Side-chain swaps in an antibody Fv against ribonuclease VapC

The target is VapC, a bacterial ribonuclease that serves as the toxin of a toxin-antitoxin pair. Its site combines helical surfaces with two loops that carry acidic side chains and exposed backbone groups. All structures and outcomes here are model predictions, not experimental measurements.

Target sequence: MIGLDTNVLVRYLTQDDAKQAAAAARLVESLTSAEPGFVSHVVLVESAWVLESCYEADAARIATVVETLLRSESIRVERAEVVWRALRRFRDGKGDFSDVLVTELAAEAGCVAVYTFDRGAVKRSGMTLLA

Starting Fv: VH: QVQLQQSGPGLVKPSGTLSLTCAVSGASETRAHQLSWVRQSPGRGLEWIGGIVNDLLIQYSPSLKSRVTMSVDQPKNQFSLHLTSVTAADTAVYYCARWEINGAYWGQGTLVTVSS VL: DIQLTQSPSSLSVSVGDRVTITCRASQAIKENLAWYQQKPGKAPKLLLYAADSLESGVPSRFSGSGSGTDFTLTISSLQPEDFATYYCQHQGSRSFFGGGTKVEIK

Predicted structure:
């Protein structure tokens, strides 16, 4: 099993650099259920943020990318059950995926609240404003 | 061998919607690619309309973004273009394309005329 | 977004001439540039990708160079079948084209 870095995954998803995209494609295409690629929560959050911020991906597109990774037989997502819950909540709300996943991970750890300075995250992701 | 076949009407009324479909055959479903629409007005250069990377990430030309929609139908190996609120300025030959890392495949082209 | 400027817009040349076409990107794009040939009534045909990599079946008289912002397509000895319009293209998630260079017979 091999880990996929954010840059590798983003190059595959965007093809924004011809040489790196070709190398990423060869790696991703070589993955199997017996020898899968591993996608951590850090990579997933960074990738979603890059796609939204740099490539204008909307919520529906981010949700499709995350679901495609979760359903791939050649990709193992870190604690996929938490990511599936985050994905469901993300589709039901207007929050960004990263904030929803942070909140789901905190809840899994037994946290009663997640504090933020980001006013947007308060309403959309269920976080608590730290004024 | 990869082949692209375009279909759709060649005449569209002003303010209507231009709709084209491209069928892809002979391509590996797992090979990394971009599916694209490109147009060329009479006597002018090539204009990229938008693209879909690996059936996942969609990007549109900023000048057309408000009027354009692209989609993929993976079971049918087809992808589509919809351009709304057309005017005479949208009259062009429309090409679909599949761009792989080291290869490019193009449809035959469809002349779409916007006329009353 | 990236703008590509091709020079010249047209050329009148003879068979056997060395032809040079340039493409300048508005910002650095590394080697992420393709070259296409288009004949009237036909779809574009890929010649080079990644600035200098020759597409399968393309004659070796075609070559590419450049990195960053300045790119060049060269035809070392022009053949009758090479009279066409040539386009550069940025190879990215947004795949903009240059304005084209028409190569005509003198």
């Amino acid at each position: 099993m091999i880990g996929l870095d954010t840059n590798v995954l983003v190059r595959y998803l965007t093809q924004d650099d011809a040489k790196q995209a070709a190398a990423a494609a060869r790696l991703v295409e070589s993955l199997t259920s017996a020898e899968p690629g591993f996608v951590s929560h850090v990579v997933l959050v960074e990738s979603a943020w890059v796609l939204e911020s740099c490539y204008e991906a909307d919520a529906a597109r981010i949700a499709t990318v995350v679901e495609t990774l979760l359903r791939s037989e050649s990709i193992r997502v870190e604690r996929a059950e938490v990511v599936w819950r985050a994905l469901r909540r993300f589709r039901d709300g207007k929050g960004d995926f990263s904030d929803v996943l942070v909140t789901e991970l905190a809840a899994e750890a037994g946290c009663v609240a997640v504090y933020t300075f980001d006013r947007g995250a308060v309403k959309r992701s269920g976080m608590t404003l730290l004024a | 061998q990869v082949q692209l076949q375009q279909s759709g009407p060649g005449l569209v009324k002003p303010s209507g919607t231009l709709s084209l479909t491209c069928a892809v055959s002979g391509a590996s479903e797992t090979r990394a690619h971009q599916l694209s629409w490109v147009r060329q007005s009479p006597g002018r250069g090539l204009e990229w309309i938008g693209g879909i990377v690996n059936d996942l990430l969609i990007q549109y030309s900023p000048s057309l973004k408000s009027r354009v929609t692209m989609s993929v139908d993976q079971p049918k190996n087809q992808f589509s273009l919809h351009l709304t609120s057309v005017t005479a300025a949208d009259t062009a030959v429309y090409y679909c394309a599949r761009w792989e890392i080291n290869g490019a495949y193009w449809g035959q082209g469809t002349l779409v005329t916007v006329s009353s | 977004d990236i703008q590509l400027t091709q020079s010249p817009s047209s050329l009148s040349v003879s068979v056997g001439d060395r032809v040079t076409i340039t493409c300048r990107a508005s910002q650095a794009i590394k080697e992420n540039l393709a070259w296409y040939q288009q004949k009237p009534g036909k779809a574009p045909k890929l010649l080079l990708y990644a600035a200098d990599s020759l597409e399968s079946g393309v004659p070796s008289r075609f070559s590419g160079s450049g990195s960053g912002t300045d790119f060049t397509l060269t035809i070392s000895s022009l053949q009758p079948e090479d009279f066409a319009t040539y386009y550069c293209q940025h190879q990215g998630s947004r795949s903009f084209f240059g304005g084209g260079t028409k190569v005509e017979i003198k």

Numbering runs sequentially along each chain rather than by an antibody scheme. At the start, heavy-chain CDR-H2 lies against target Y12 to Q15 and reaches Y55, R61 and T68. Light-chain K30 forms a salt bridge with target D17, while heavy-chain K65 and light-chain R94 pair with target E56. This design is the initial running best.

The first candidate combines heavy-chain A32->Y/L57->D/I58->L with light-chain Q91->K. The backbone of A32 hydrogen-bonds to target E29, and L57, I58 and Q91 rest against target T14, R61 and A18, respectively. The set is predicted to be severely damaging. No reliable pose emerges, and the blame cannot be assigned to one swap.

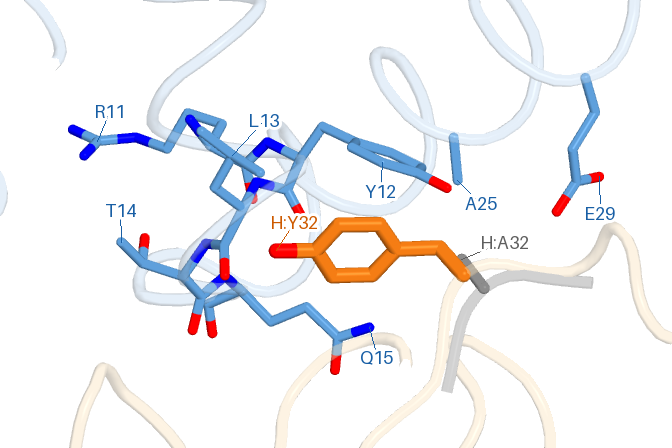
Heavy-chain A32->Y is overlaid on the earlier pose, with the old side chain gray, the new one orange, and target residues including Q15, A25 and E29 blue. Throughout, dashed lines are the polar contacts of just the one model drawn; the text goes by what most predictions agree on, which may be fewer bonds.

Heavy-chain R31->N replaces a CDR-H1 arginine that only grazes target E29. It underperforms in silico. The pose becomes uncertain, which so faint a contact does not explain.

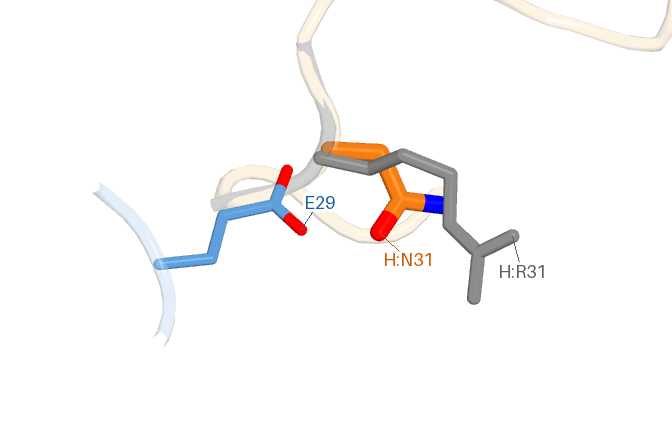
Heavy-chain R31->N is shown beside target E29.

Heavy-chain Q59->E alters a glutamine that lies against target Y55 and hydrogen-bonds to its backbone. The predicted damage is large, and the complex cannot be placed with confidence. Glutamate probably fails because it cannot donate that hydrogen bond and brings negative charge near target E56.

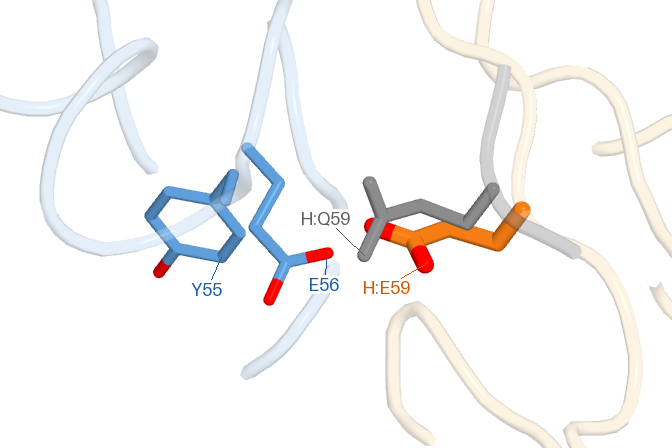
Heavy-chain Q59->E appears with target Y55 and E56.

In CDR-L3, light-chain S93->Y enlarges a serine that touches target T14 and Y55. The swap is predicted to be tolerated, without gain, so the start remains the running best. Tyrosine keeps those contacts and bonds to the Y55 backbone, but heavy-chain Q59 loses its own bond there and CDR-H2 packing shifts. The changes may simply cancel.

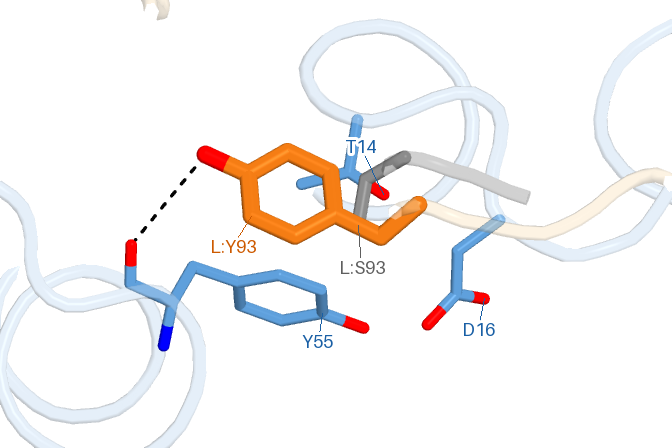
Light-chain S93->Y is drawn with target T14, D16 and Y55.

The next candidate joins heavy-chain R31->I/I101->L to light-chain K30->Q/R94->Y. R31 skims target E29, and I101 contacts target A21 and A22. K30 pairs with target D17, though close to the like-charged R11, and R94 pairs with target E56. The combination underperforms in silico and yields no dependable pose. Losing salt bridges is a plausible cost, but this candidate does not isolate it.

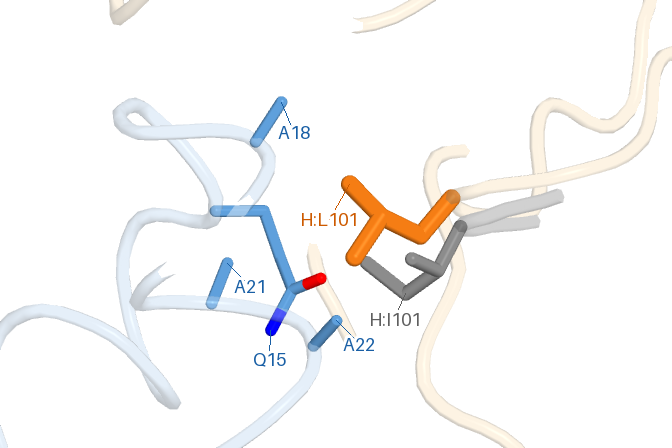
Heavy-chain I101->L is shown near target A18, A21 and A22.

Heavy-chain L57->M changes a CDR-H2 leucine resting on target T14. It is predicted to be advantageous and becomes the running best. Methionine settles among target L13, L51, A57 and R61, while light-chain S93 gains packing and a hydrogen bond with target D16. A flexible, unbranched chain seems able to enter a largely hydrophobic recess that leucine misses.

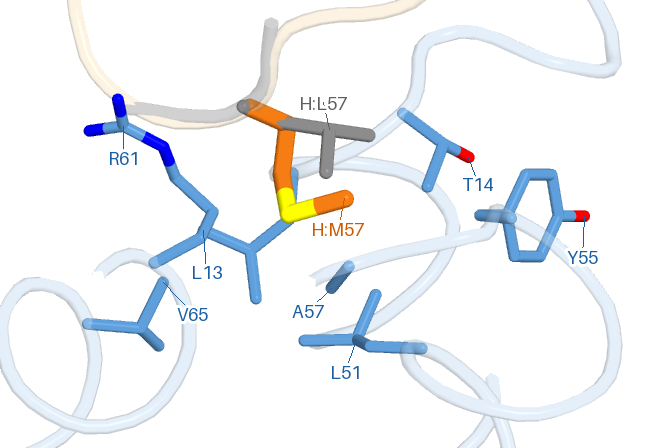
Heavy-chain L57->M sits among target L13, T14, L51, A57 and R61.

Light-chain G92->A adds a methyl group where glycine scarcely meets target Q15 and D16. This candidate outperforms the running best in silico and replaces it. Alanine now contacts D16, and light-chain N32 gains a hydrogen bond to target D17, although heavy-chain I101 leaves target A21. The methyl may fill a small gap or steady the loop.

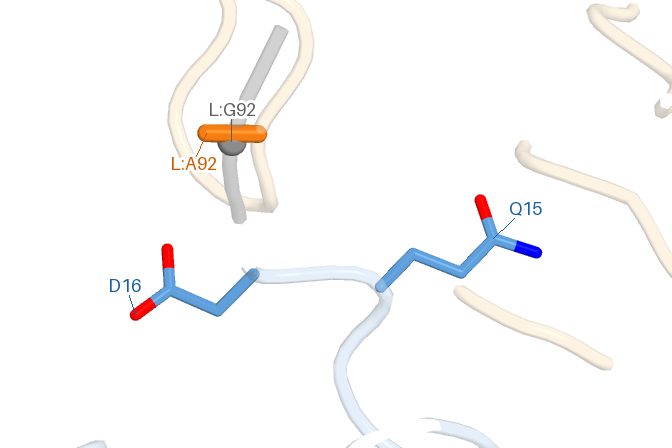
Light-chain G92->A appears beside target Q15 and D16.

Heavy-chain M57->Y puts a ring where methionine nestles against target L13, L51, A57 and R61. It underperforms badly in silico, with no trustworthy pose. The recess is probably too tight for a rigid aromatic group, and methionine stays.

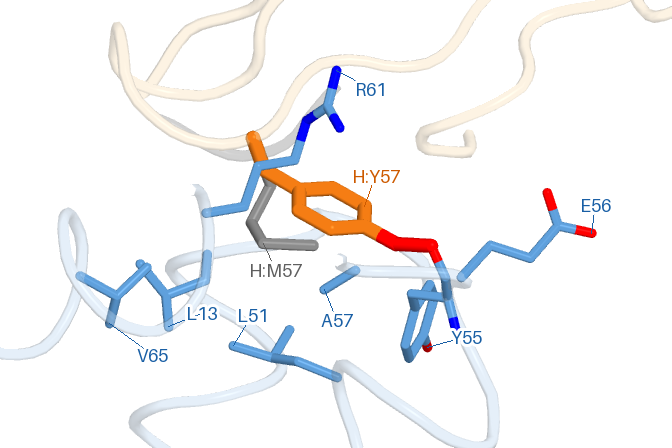
Heavy-chain M57->Y is drawn with target L13, L51, A57 and R61.

Next door, heavy-chain L56->I changes a leucine that leans on target T68 and bonds through its backbone to target R61. The prediction is essentially unchanged, and leucine is retained. Isoleucine preserves those interactions and also touches target L13 and V65, so extra hydrophobic contact here apparently adds little.

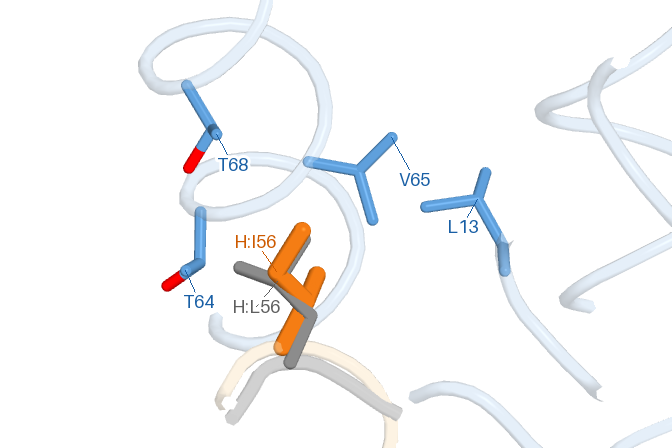
Heavy-chain L56->I is shown with target L13, T64, V65 and T68.

Heavy-chain I58->L, now on its own, moves the branch point of a side chain lying against target R61. It is predicted to be damaging. Leucine only brushes target Y55 and R61, suggesting that the shape of isoleucine is what maintains the packing.

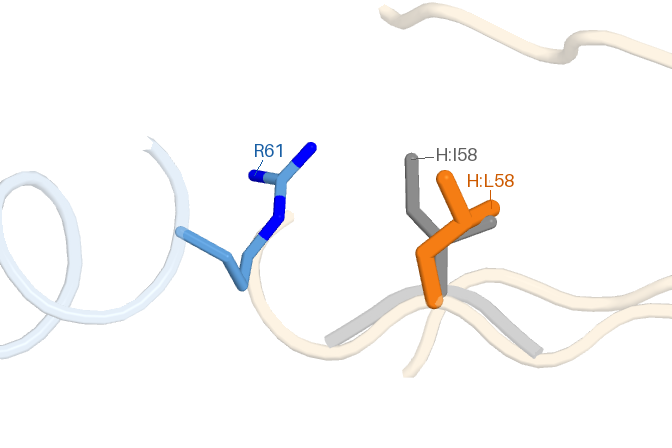
Heavy-chain I58->L appears next to target R61.

Heavy-chain I101->L makes the same exchange in CDR-H3, where isoleucine now contacts target A22 and A25. This candidate also underperforms in silico. Leucine holds only A22, and light-chain S93 loses its packing against target T14 and D16. A poorer fit to the helix may shift the Fv as a whole.

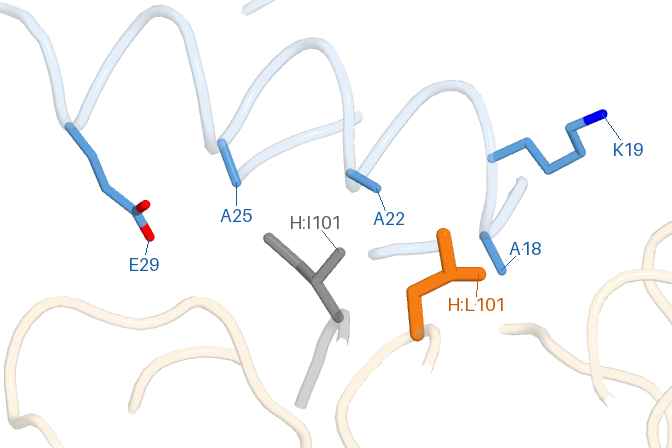
Heavy-chain I101->L is drawn near target A18, A22 and A25.

Light-chain S93->K replaces a serine that by now touches target T14 and D16, hydrogen-bonds to D16, and pairs backbone to backbone with target Q15. The swap is predicted to be advantageous and is carried forward. Lysine lies along target D16 and Y55, bonds to D16 through its backbone, and reaches the backbone of target C54. Heavy-chain A32 gains contact with target A25 and light-chain A50 with target K19, while light-chain N32 loses a bond to the K19 backbone. A long, positive donor between acidic loops plausibly offers what serine and tyrosine cannot.

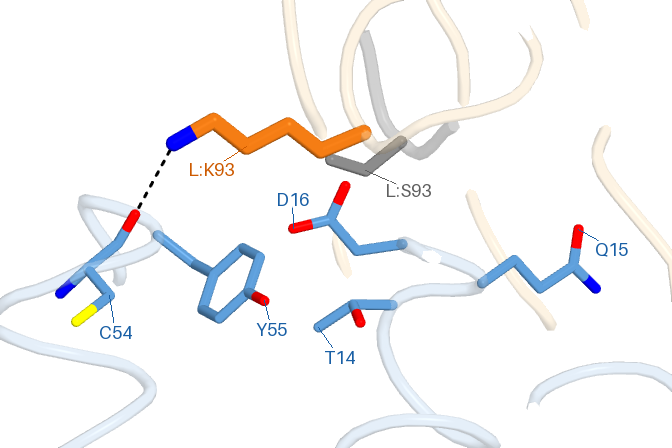
Light-chain S93->K is shown with target T14, D16, C54 and Y55.

Light-chain N32->G removes a CDR-L1 side chain that rests on target D17 and hydrogen-bonds to both D17 and the target A18 backbone. The result is predicted to be very damaging. No convincing pose remains, probably because the amide anchors this part of the interface.

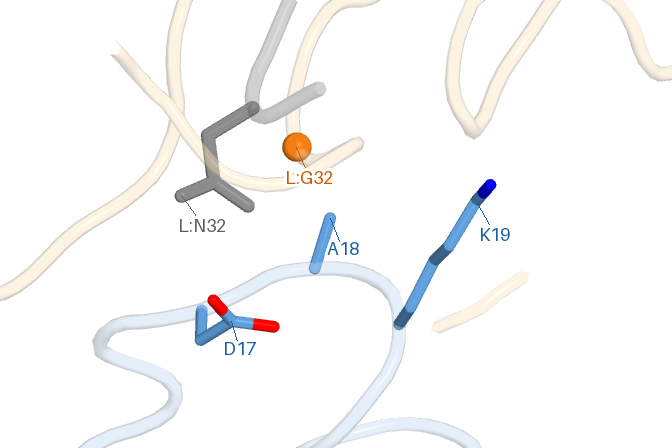
Light-chain N32->G is overlaid on the earlier pose beside target D17, A18 and K19.

Heavy-chain T30->H alters a threonine in marginal contact with target E29. It is predicted to be tolerated but no better, and is not kept. Histidine is just as peripheral, which probably explains the indifference.

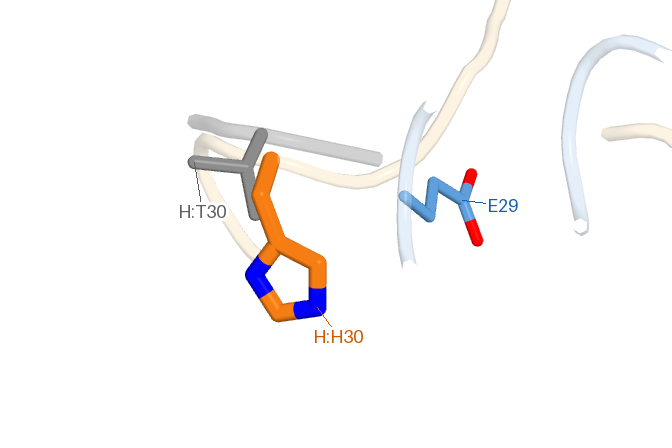
Heavy-chain T30->H appears with target E29.

Light-chain N32->P again replaces the asparagine bonded to target D17 and A18. It underperforms by a wide margin in silico, leaving the pose unresolved. Since flexible glycine and rigid proline both fare poorly, the missing amide is the likeliest common cause.

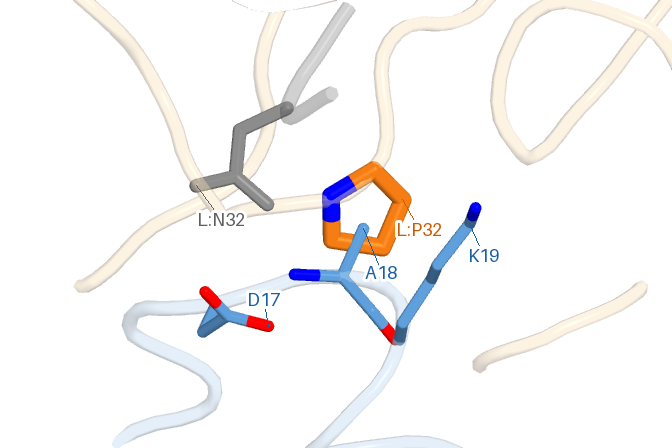
Light-chain N32->P is laid onto the earlier pose near target D17, A18 and K19.

Another candidate combines heavy-chain T30->N/Q34->K/W99->L with the light-chain reversion A92->G. T30 grazes target E29, Q34 grazes target Q15, W99 has no stable target contact, and A92 now only skims target Q15 and D16. Together the swaps outperform the running best in silico, and all are kept. N30 bonds to the backbone of target E29 and K34 to that of Q15. L99 still lacks steady contact, G92 stays marginal, and light-chain K93 loses its hold on target D16. The new hydrogen bonds may account for the gain, but no swap can be credited separately.

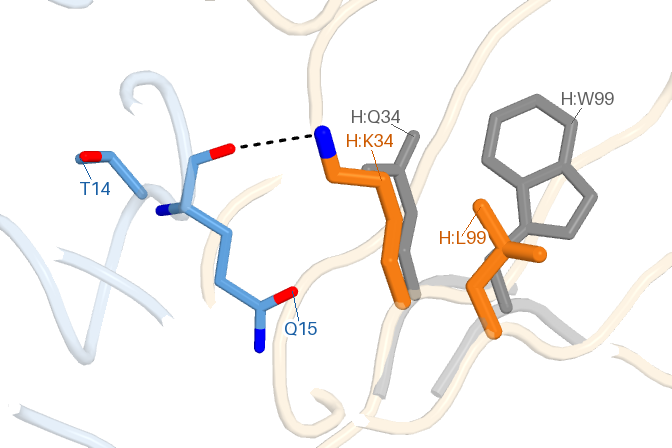
Heavy-chain Q34->K/W99->L is drawn with target T14 and Q15.

Heavy-chain R31->S shortens the arginine that hardly reaches target E29. It is predicted to be damaging, so arginine stays. Serine is equally marginal, yet heavy-chain H33 loses its bond to target Q15, light-chain N32 its bond to target D17, and light-chain Q91 its contact with target A18. As asparagine also underperforms here, arginine may act indirectly, through charge or loop conformation.

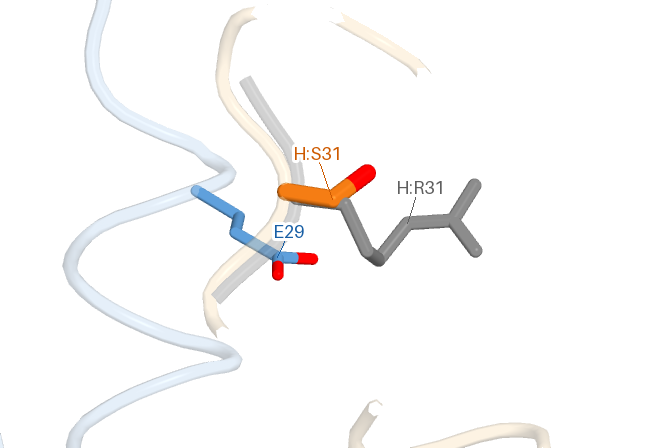
Heavy-chain R31->S is shown beside target E29.

The overall best carries heavy-chain T30->N/Q34->K/L57->M/W99->L and light-chain S93->K. It far outperforms the start in silico, and its interface is predicted with confidence.

Final Fv: VH: QVQLQQSGPGLVKPSGTLSLTCAVSGASENRAHKLSWVRQSPGRGLEWIGGIVNDLMIQYSPSLKSRVTMSVDQPKNQFSLHLTSVTAADTAVYYCARLEINGAYWGQGTLVTVSS VL: DIQLTQSPSSLSVSVGDRVTITCRASQAIKENLAWYQQKPGKAPKLLLYAADSLESGVPSRFSGSGSGTDFTLTISSLQPEDFATYYCQHQGKRSFFGGGTKVEIK

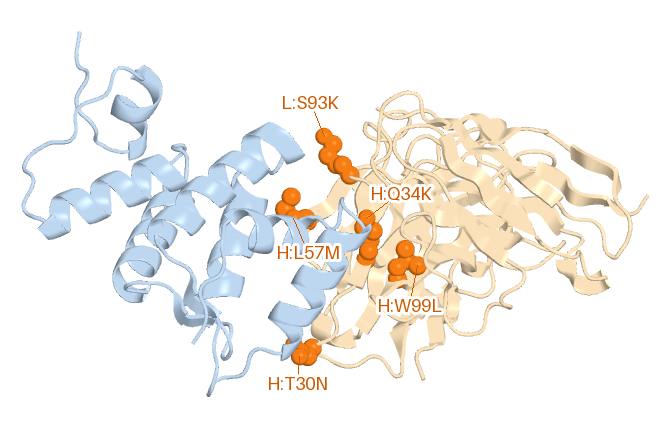
The whole final complex shows the target in pale blue and the binder in pale orange, with side chains that differ from the start as orange spheres.

The predictions favor a binder that pairs closely fitted aliphatic packing with hydrogen bonds to exposed target backbone. On the heavy chain, that means flexible methionine at 57, isoleucine at 58 and 101, leucine or isoleucine at 56, and glutamine at 59. Arginine is preferred at 31, while N30 and K34 are supported only as part of a group. On the light chain, the predictions favor the amide of N32 against target D17 and A18, and lysine at 93 reaching target C54, with the salt bridges to target D17 and E56 left in place. They disfavor a ring at heavy-chain 57, an acid at heavy-chain 59, leucine in place of either interface isoleucine, short polar residues at heavy-chain 31, and loss of the light-chain N32 side chain.